# Fitting a minibinder to a bacterial TIGR03067 protein

The binder covers a largely acidic surface of a bacterial TIGR03067 domain-containing protein, where loops, strand segments and a short stretch of helix mix aspartates and glutamates with a few nonpolar side chains. All structures and binding changes here are computed, not measured.

Target sequence: MGSAKTLLGNWRIIETELWDCEDLDLHTQAMLSLKPKGVGRLVFIAIEAQLDYRVVMRDGLPGIEFSFHGFDEGDEVIGRGWAILKGEQLQGRLFFHQGDDSSFVAQRQPNRKSPANIGLQPTAAGARKSRRR

Starting binder, 83 residues: MAEVVIRRRGSRRSVTVTRGDYRVKALYQGRDRYKFFASTTDPAFAGMRIVRSLPDPDLSDEELVARAEAFLAAVAALLEALR

Each step makes substitutions in the best design so far and is compared with it. Only improvements are carried forward.

## Step 1: R49S

Binder loop residue R49 hydrogen-bonds to and rests against target H27. Is the R49S variant predicted to be a better, worse or equivalent binder?

Result: Equivalent. Serine hardly reaches H27. Elsewhere, binder Q29 loses its bond to target D72, while binder R7 and R31 gain polar contacts that may compensate.

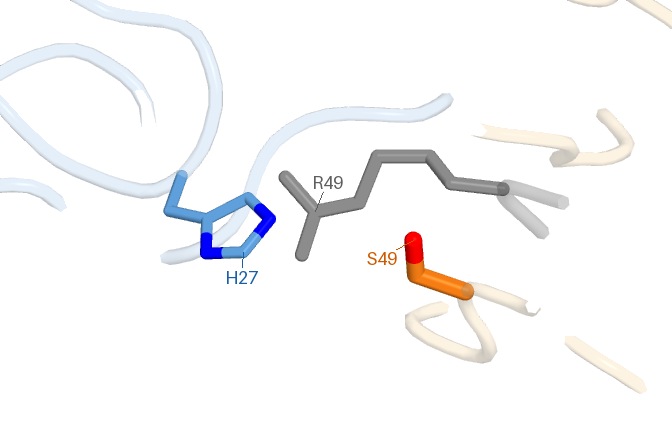
R49S beside target H27, with the old side chain gray, the new one orange and the target blue. In every panel, a dashed line is a polar contact in that particular model; the text follows the consensus of the predictions, so the two can differ.

## Step 2: R9M/G30D

Binder R9, on strand 1, hydrogen-bonds to the target's T16 backbone and lies along E17 through D20. Binder loop residue G30 makes a backbone bond with target D100. Does R9M/G30D send predicted binding up, down or leave it flat?

Result: Flat. Both bonds disappear, but methionine still covers target L18, W19 and D20, which may be enough here.

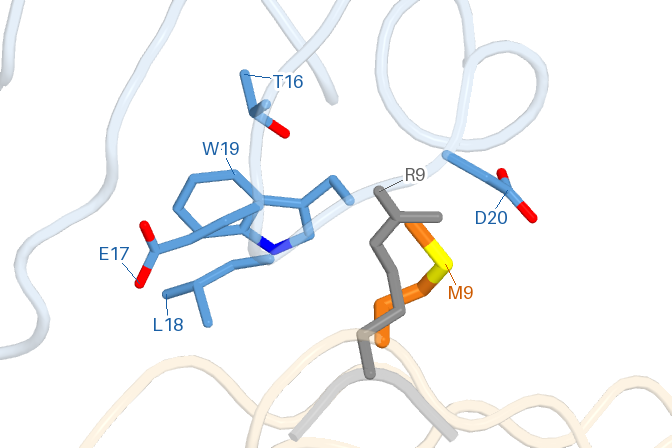
R9M with target residues T16 through D20.

## Step 3: Y28Q

The backbone of binder Y28, on strand 3, hydrogen-bonds to target W19. What is the expected outcome of Y28Q?

Result: Probably unchanged binding. Glutamine only grazes W19, while binder K35 gains a salt bridge to target D72. The ring seems dispensable.

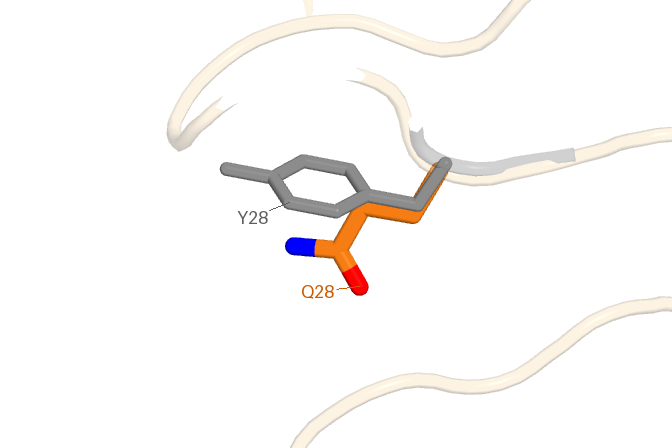
Y28Q, with the old binder laid onto the new pose and no target residue near enough to draw.

## Step 4: L27T

Binder L27, on strand 3, packs against target D23. Is L27T a predicted upgrade or downgrade?

Result: A downgrade. The binder can no longer be placed reliably. Threonine, shorter and more polar, may fill leucine's space poorly.

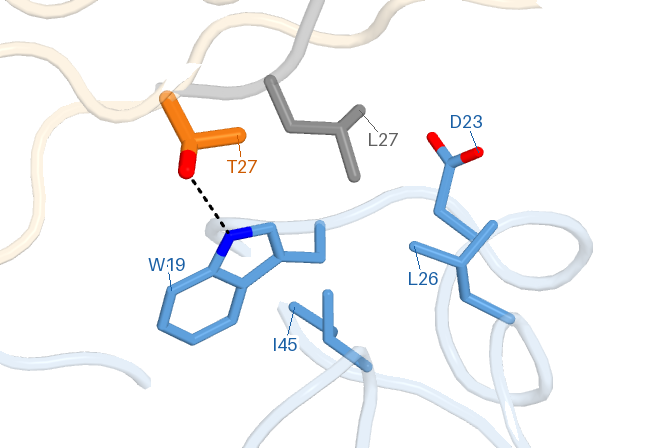
L27T with target W19, D23, L26 and I45.

## Step 5: R7K/F37Y

Binder R7 forms salt bridges from strand 1 to target D20 and E22. Binder F37, on strand 4, touches target L26 and A46. Is R7K/F37Y predicted to gain or lose affinity?

Result: It gains in the prediction, and both substitutions are kept. The pose shifts, with K7 preserving the salt bridges. Y37 adds packing against target I45 and D72 and hydrogen-bonds to D72. Tyrosine plausibly suits a nonpolar patch with an acidic rim, though neither substitution is tested alone.

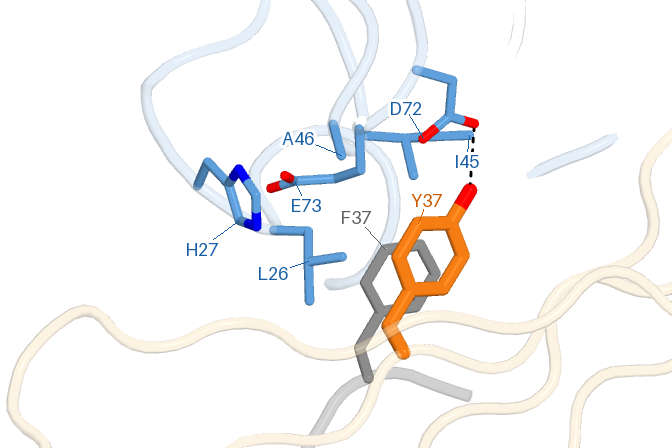
F37Y with target L26, H27, I45, A46, D72 and E73.

## Step 6: R9A

Binder R9 now bonds to the backbone of target T16 and E17 and lies against L18 and W19. Does the prediction say R9A favors binding or disfavors it?

Result: It disfavors it. The pose moves, alanine merely brushes E17 and L18, and binder Y28 also loses hold of L18. Spanning this target loop seems to take a long side chain.

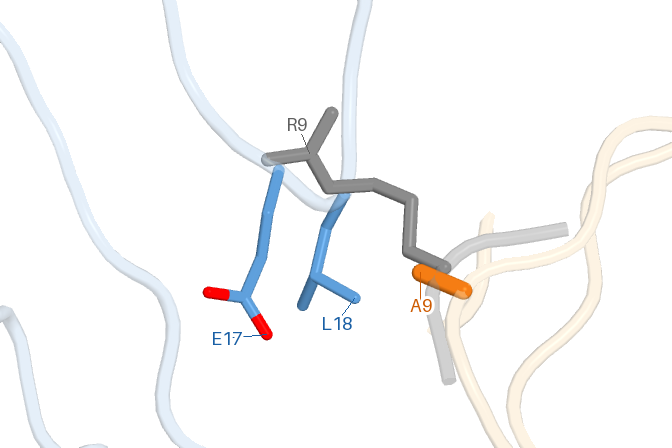
R9A near target E17 and L18, with the old binder laid onto the new pose.

## Step 7: Y37K/V51E

Binder Y37 sits against target L26, I45, A46 and D72, while binder V51, on strand 5, touches target E73. Is Y37K/V51E modelled as better, worse or equivalent?

Result: Far worse, with no dependable binding arrangement. Lysine removes the ring from a nonpolar patch, and glutamate brings negative charge toward E73. Either or both could be responsible.

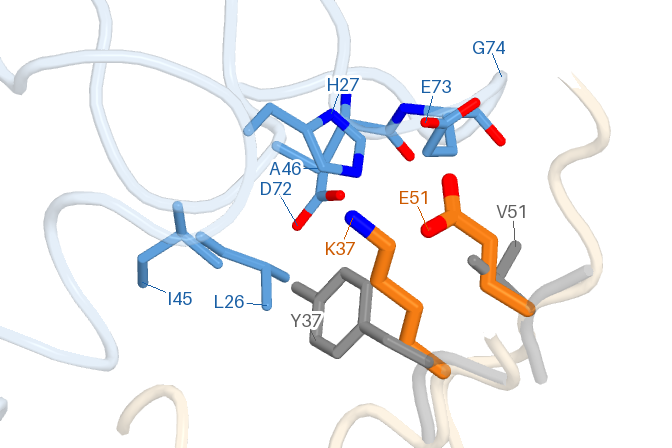
Y37K/V51E laid onto the earlier pose, with target L26, H27, I45, A46 and D72 through G74.

## Step 8: L27D

Binder L27 still rests on target D23. Up, down or flat: where does L27D take predicted binding?

Result: Sharply down, and the binder's placement becomes uncertain. Like threonine, aspartate gives up nonpolar bulk, and it probably also repels D23, which would explain the larger loss.

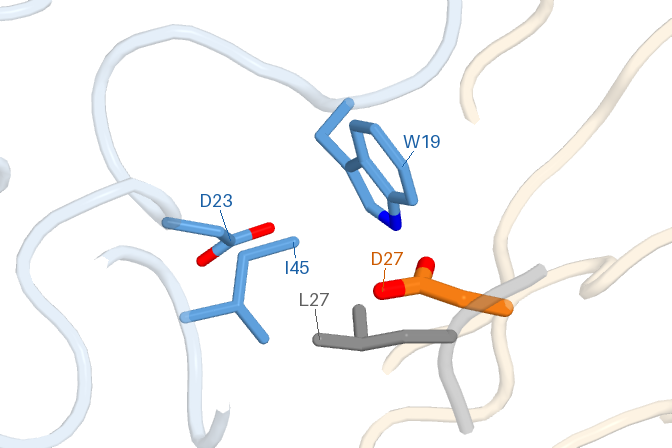
L27D with target W19, D23 and I45.

## Step 9: R9K/Y28L

Binder R9 bonds to the target backbone at T16 and E17. Binder Y28 touches target L18 and hydrogen-bonds to W19 and D100. What should we expect from R9K/Y28L?

Result: Probably improved binding, so both are carried forward. In a shifted pose, K9 keeps the T16 bond and lines E17 through W19, while L28 scarcely meets D100. Binder G30 bonds to D100, but binder R31 leaves target Q98 and Y37 leaves target I45. These contacts do not readily explain the gain.

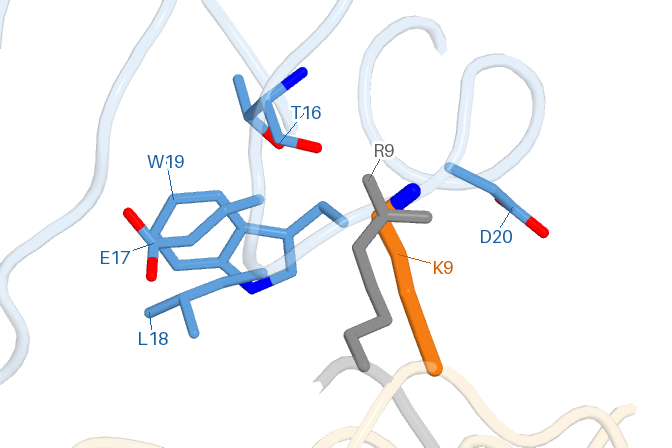
R9K with target residues T16 through D20.

## Step 10: R23T/R49L

Binder R23, on strand 3, only skims target E22 and L26. Binder R49 bonds to target H27 and packs against H27 and E73. Is R23T/R49L an upgrade or a downgrade in the model?

Result: A downgrade. T23 makes no lasting contact, and L49 keeps only the H27 packing. Removing two positive charges near an acidic surface may be the cost, although R49S alone was tolerated earlier.

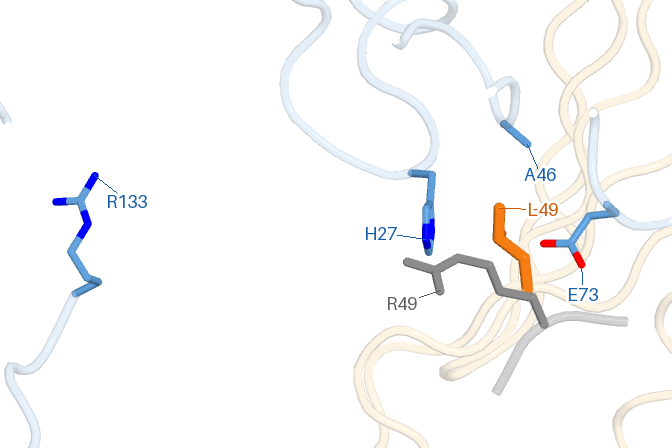
R49L with target H27, A46, E73 and R133.

## Step 11: K9R/Y37R

Binder K9 follows the target from T16 to W19, and binder Y37 contacts target L26, A46 and D72. Does K9R/Y37R gain or lose predicted affinity?

Result: It loses heavily in the prediction, and no convincing pose emerges. Earlier designs accommodated R9, so suspicion falls on replacing the ring at 37 with a charge, though this pair cannot prove it.

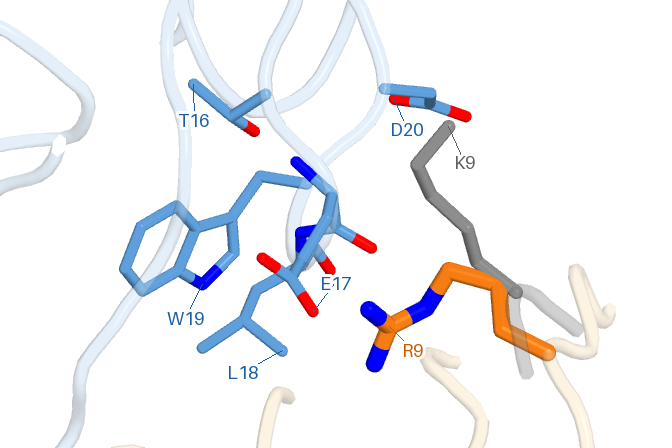
K9R with target T16 through D20, the variant laid onto the earlier pose.

## Step 12: R23L

Binder R23 remains at the fringe of target E22 and L26. Is R23L expected to favor or disfavor binding?

Result: Neither, it seems. Leucine finds no steady partner, suggesting that this arginine contributes little by itself.

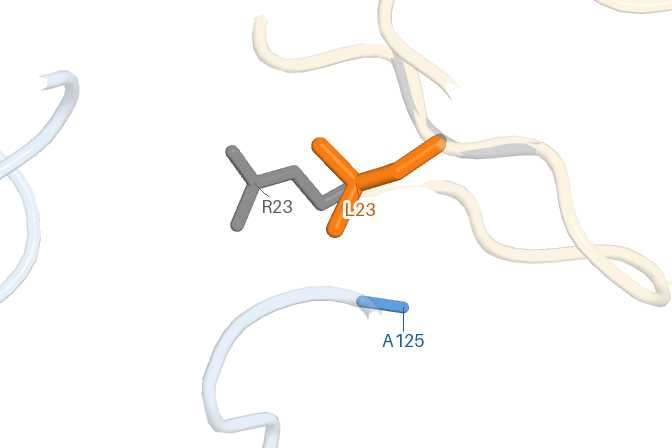
R23L and target A125, with the old binder laid onto the new pose.

## Step 13: G10A

Binder G10, in the loop after strand 1, has no stable target contact. Does G10A give a better, worse or equivalent binder in the prediction?

Result: Better, and it is kept. The added methyl group meets target L18. This nonpolar contact probably helps, and alanine may also stiffen the loop.

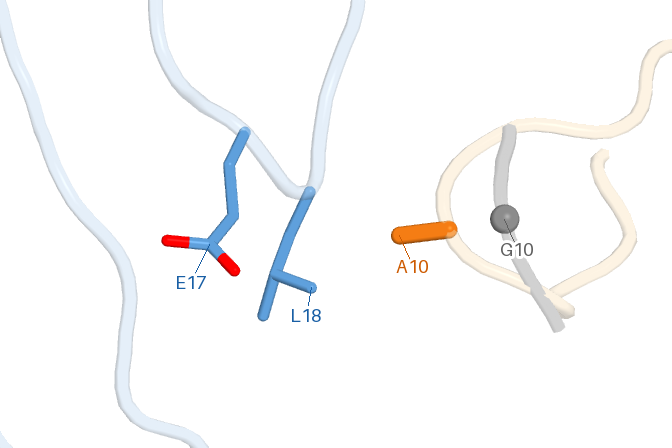
G10A near target E17 and L18, with the old binder laid onto the new pose.

## Step 14: K35H

Binder K35, on strand 4, forms salt bridges with target D72 and D75 and bonds to the D72 backbone. With K35H, is computed binding up, down or flat?

Result: Far down. Histidine hydrogen-bonds to both aspartates, but the salt bridges vanish, as does one between binder K7 and target D23. A shorter, mostly neutral side chain apparently cannot satisfy this acidic pair.

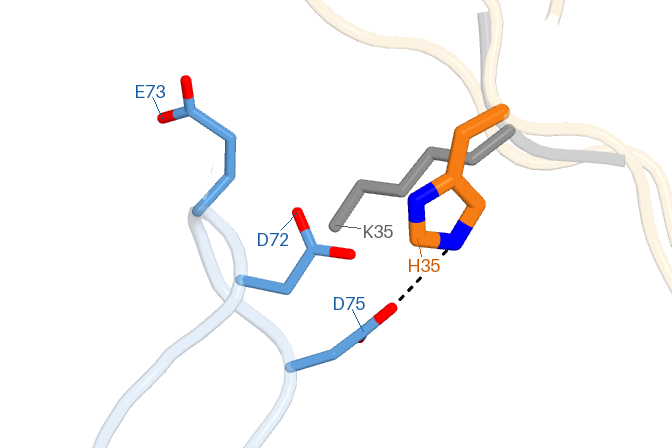
K35H with target D72, E73 and D75.

## Step 15: V4I/R33K

Binder V4, on strand 1, has no steady target partner, while binder R33, on strand 4, pairs with target D75. What outcome is expected for V4I/R33K?

Result: Probably unchanged binding. I4 stays out of the interface and K33 keeps the salt bridge, as befits conservative substitutions. Binder S14 loses a bond to target D23 without evident cost.

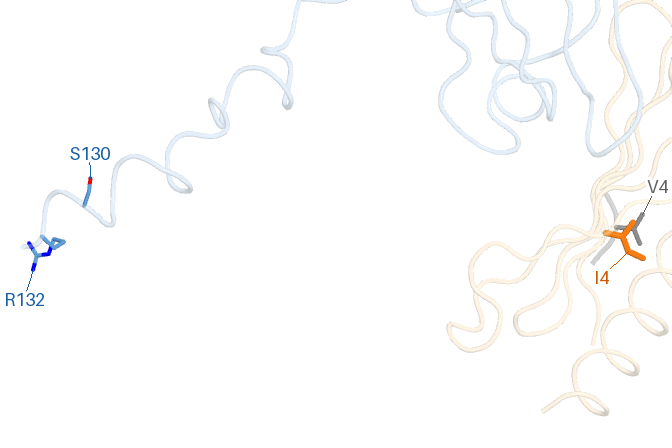
V4I with target S130 and R132.

## Step 16: V5T

Binder V5, also on strand 1, makes no persistent target contact. Is V5T predicted to be an upgrade or a downgrade?

Result: An upgrade, and it is retained. Threonine makes no persistent contact either, so the contacts leave this gain unexplained.

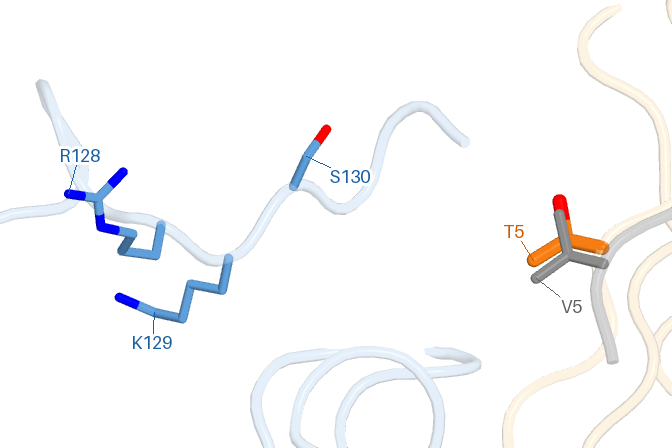
V5T with target R128, K129 and S130.

## Step 17: T18R/E62A

Neither binder T18, on strand 2, nor binder E62, in helix 1, steadily touches the target. Does T18R/E62A gain or lose modelled affinity?

Result: Neither. R18 forms a salt bridge with target E22, and A62 remains unpartnered. Binder K7 and K25 already serve E22, so another charge may add little.

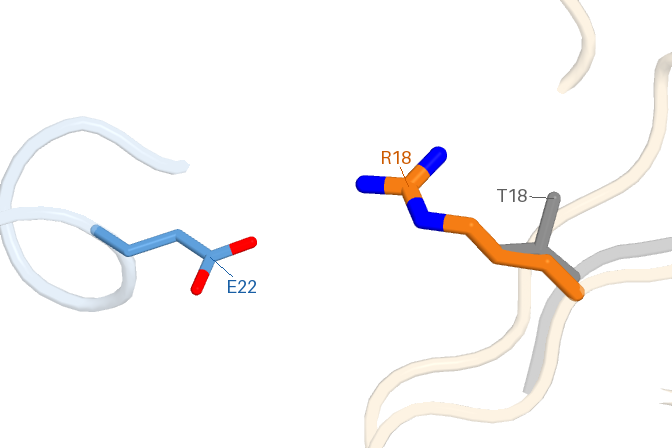
T18R with target E22.

## Step 18: K9M

Binder K9 bonds to the target's T16 backbone and packs along E17 through D20. Is K9M predicted to favor or disfavor binding?

Result: It disfavors it. Methionine loses both the T16 bond and the L18 packing. In step 2, where it was tolerated alongside G30D, it still touched L18, so its fit seems to depend on its surroundings.

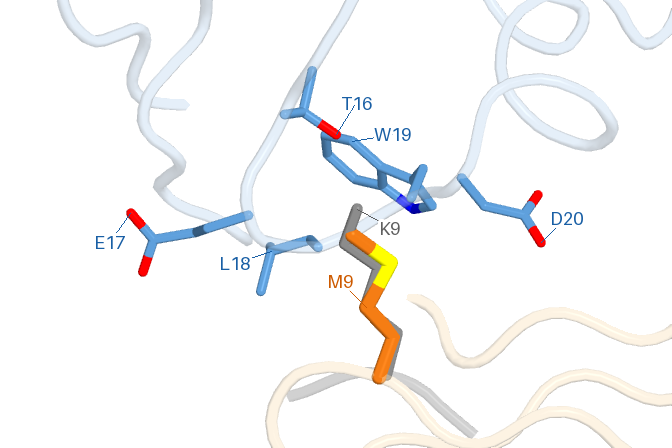
K9M with target residues T16 through D20.

## The resulting design

The best design overall comes from step 16 and carries V5T/R7K/R9K/G10A/Y28L/F37Y. It is predicted to bind far better than the start, with a confidently modelled interface.

Final sequence: MAEVTIKRKASRRSVTVTRGDYRVKALLQGRDRYKFYASTTDPAFAGMRIVRSLPDPDLSDEELVARAEAFLAAVAALLEALR

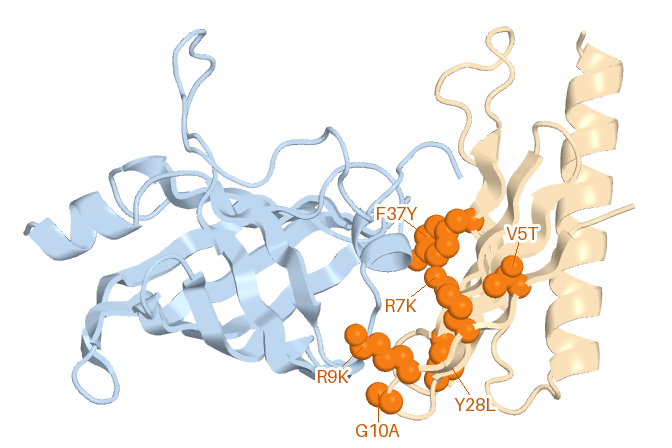
The whole final complex, with the target pale blue, the binder pale orange and side chains that differ from the start as orange spheres.

## What this target wants

The predictions favor positive charges that reach the target's acidic clusters: binder K7 and K25 at the D20, E22 and D23 cluster, and especially binder K35 at D72 and D75. Binder R12 pairs with target D100, though it is never varied.

Between these charges, they favor close packing. That means leucine at binder position 27 against target D23, and an aromatic ring at 37 over target L26 and A46, with tyrosine adding a bond to D72. Position 9 suits a long side chain that can bond to the target's T16 backbone, and alanine at 10 adds contact with target L18. Binder positions 23 and 28 appear more forgiving.

They argue against small polar or acidic residues at 27, histidine at 35 and alanine at 9, and against methionine at 9 in the final design. Charges at 37 also look risky, though they are tested only in pairs.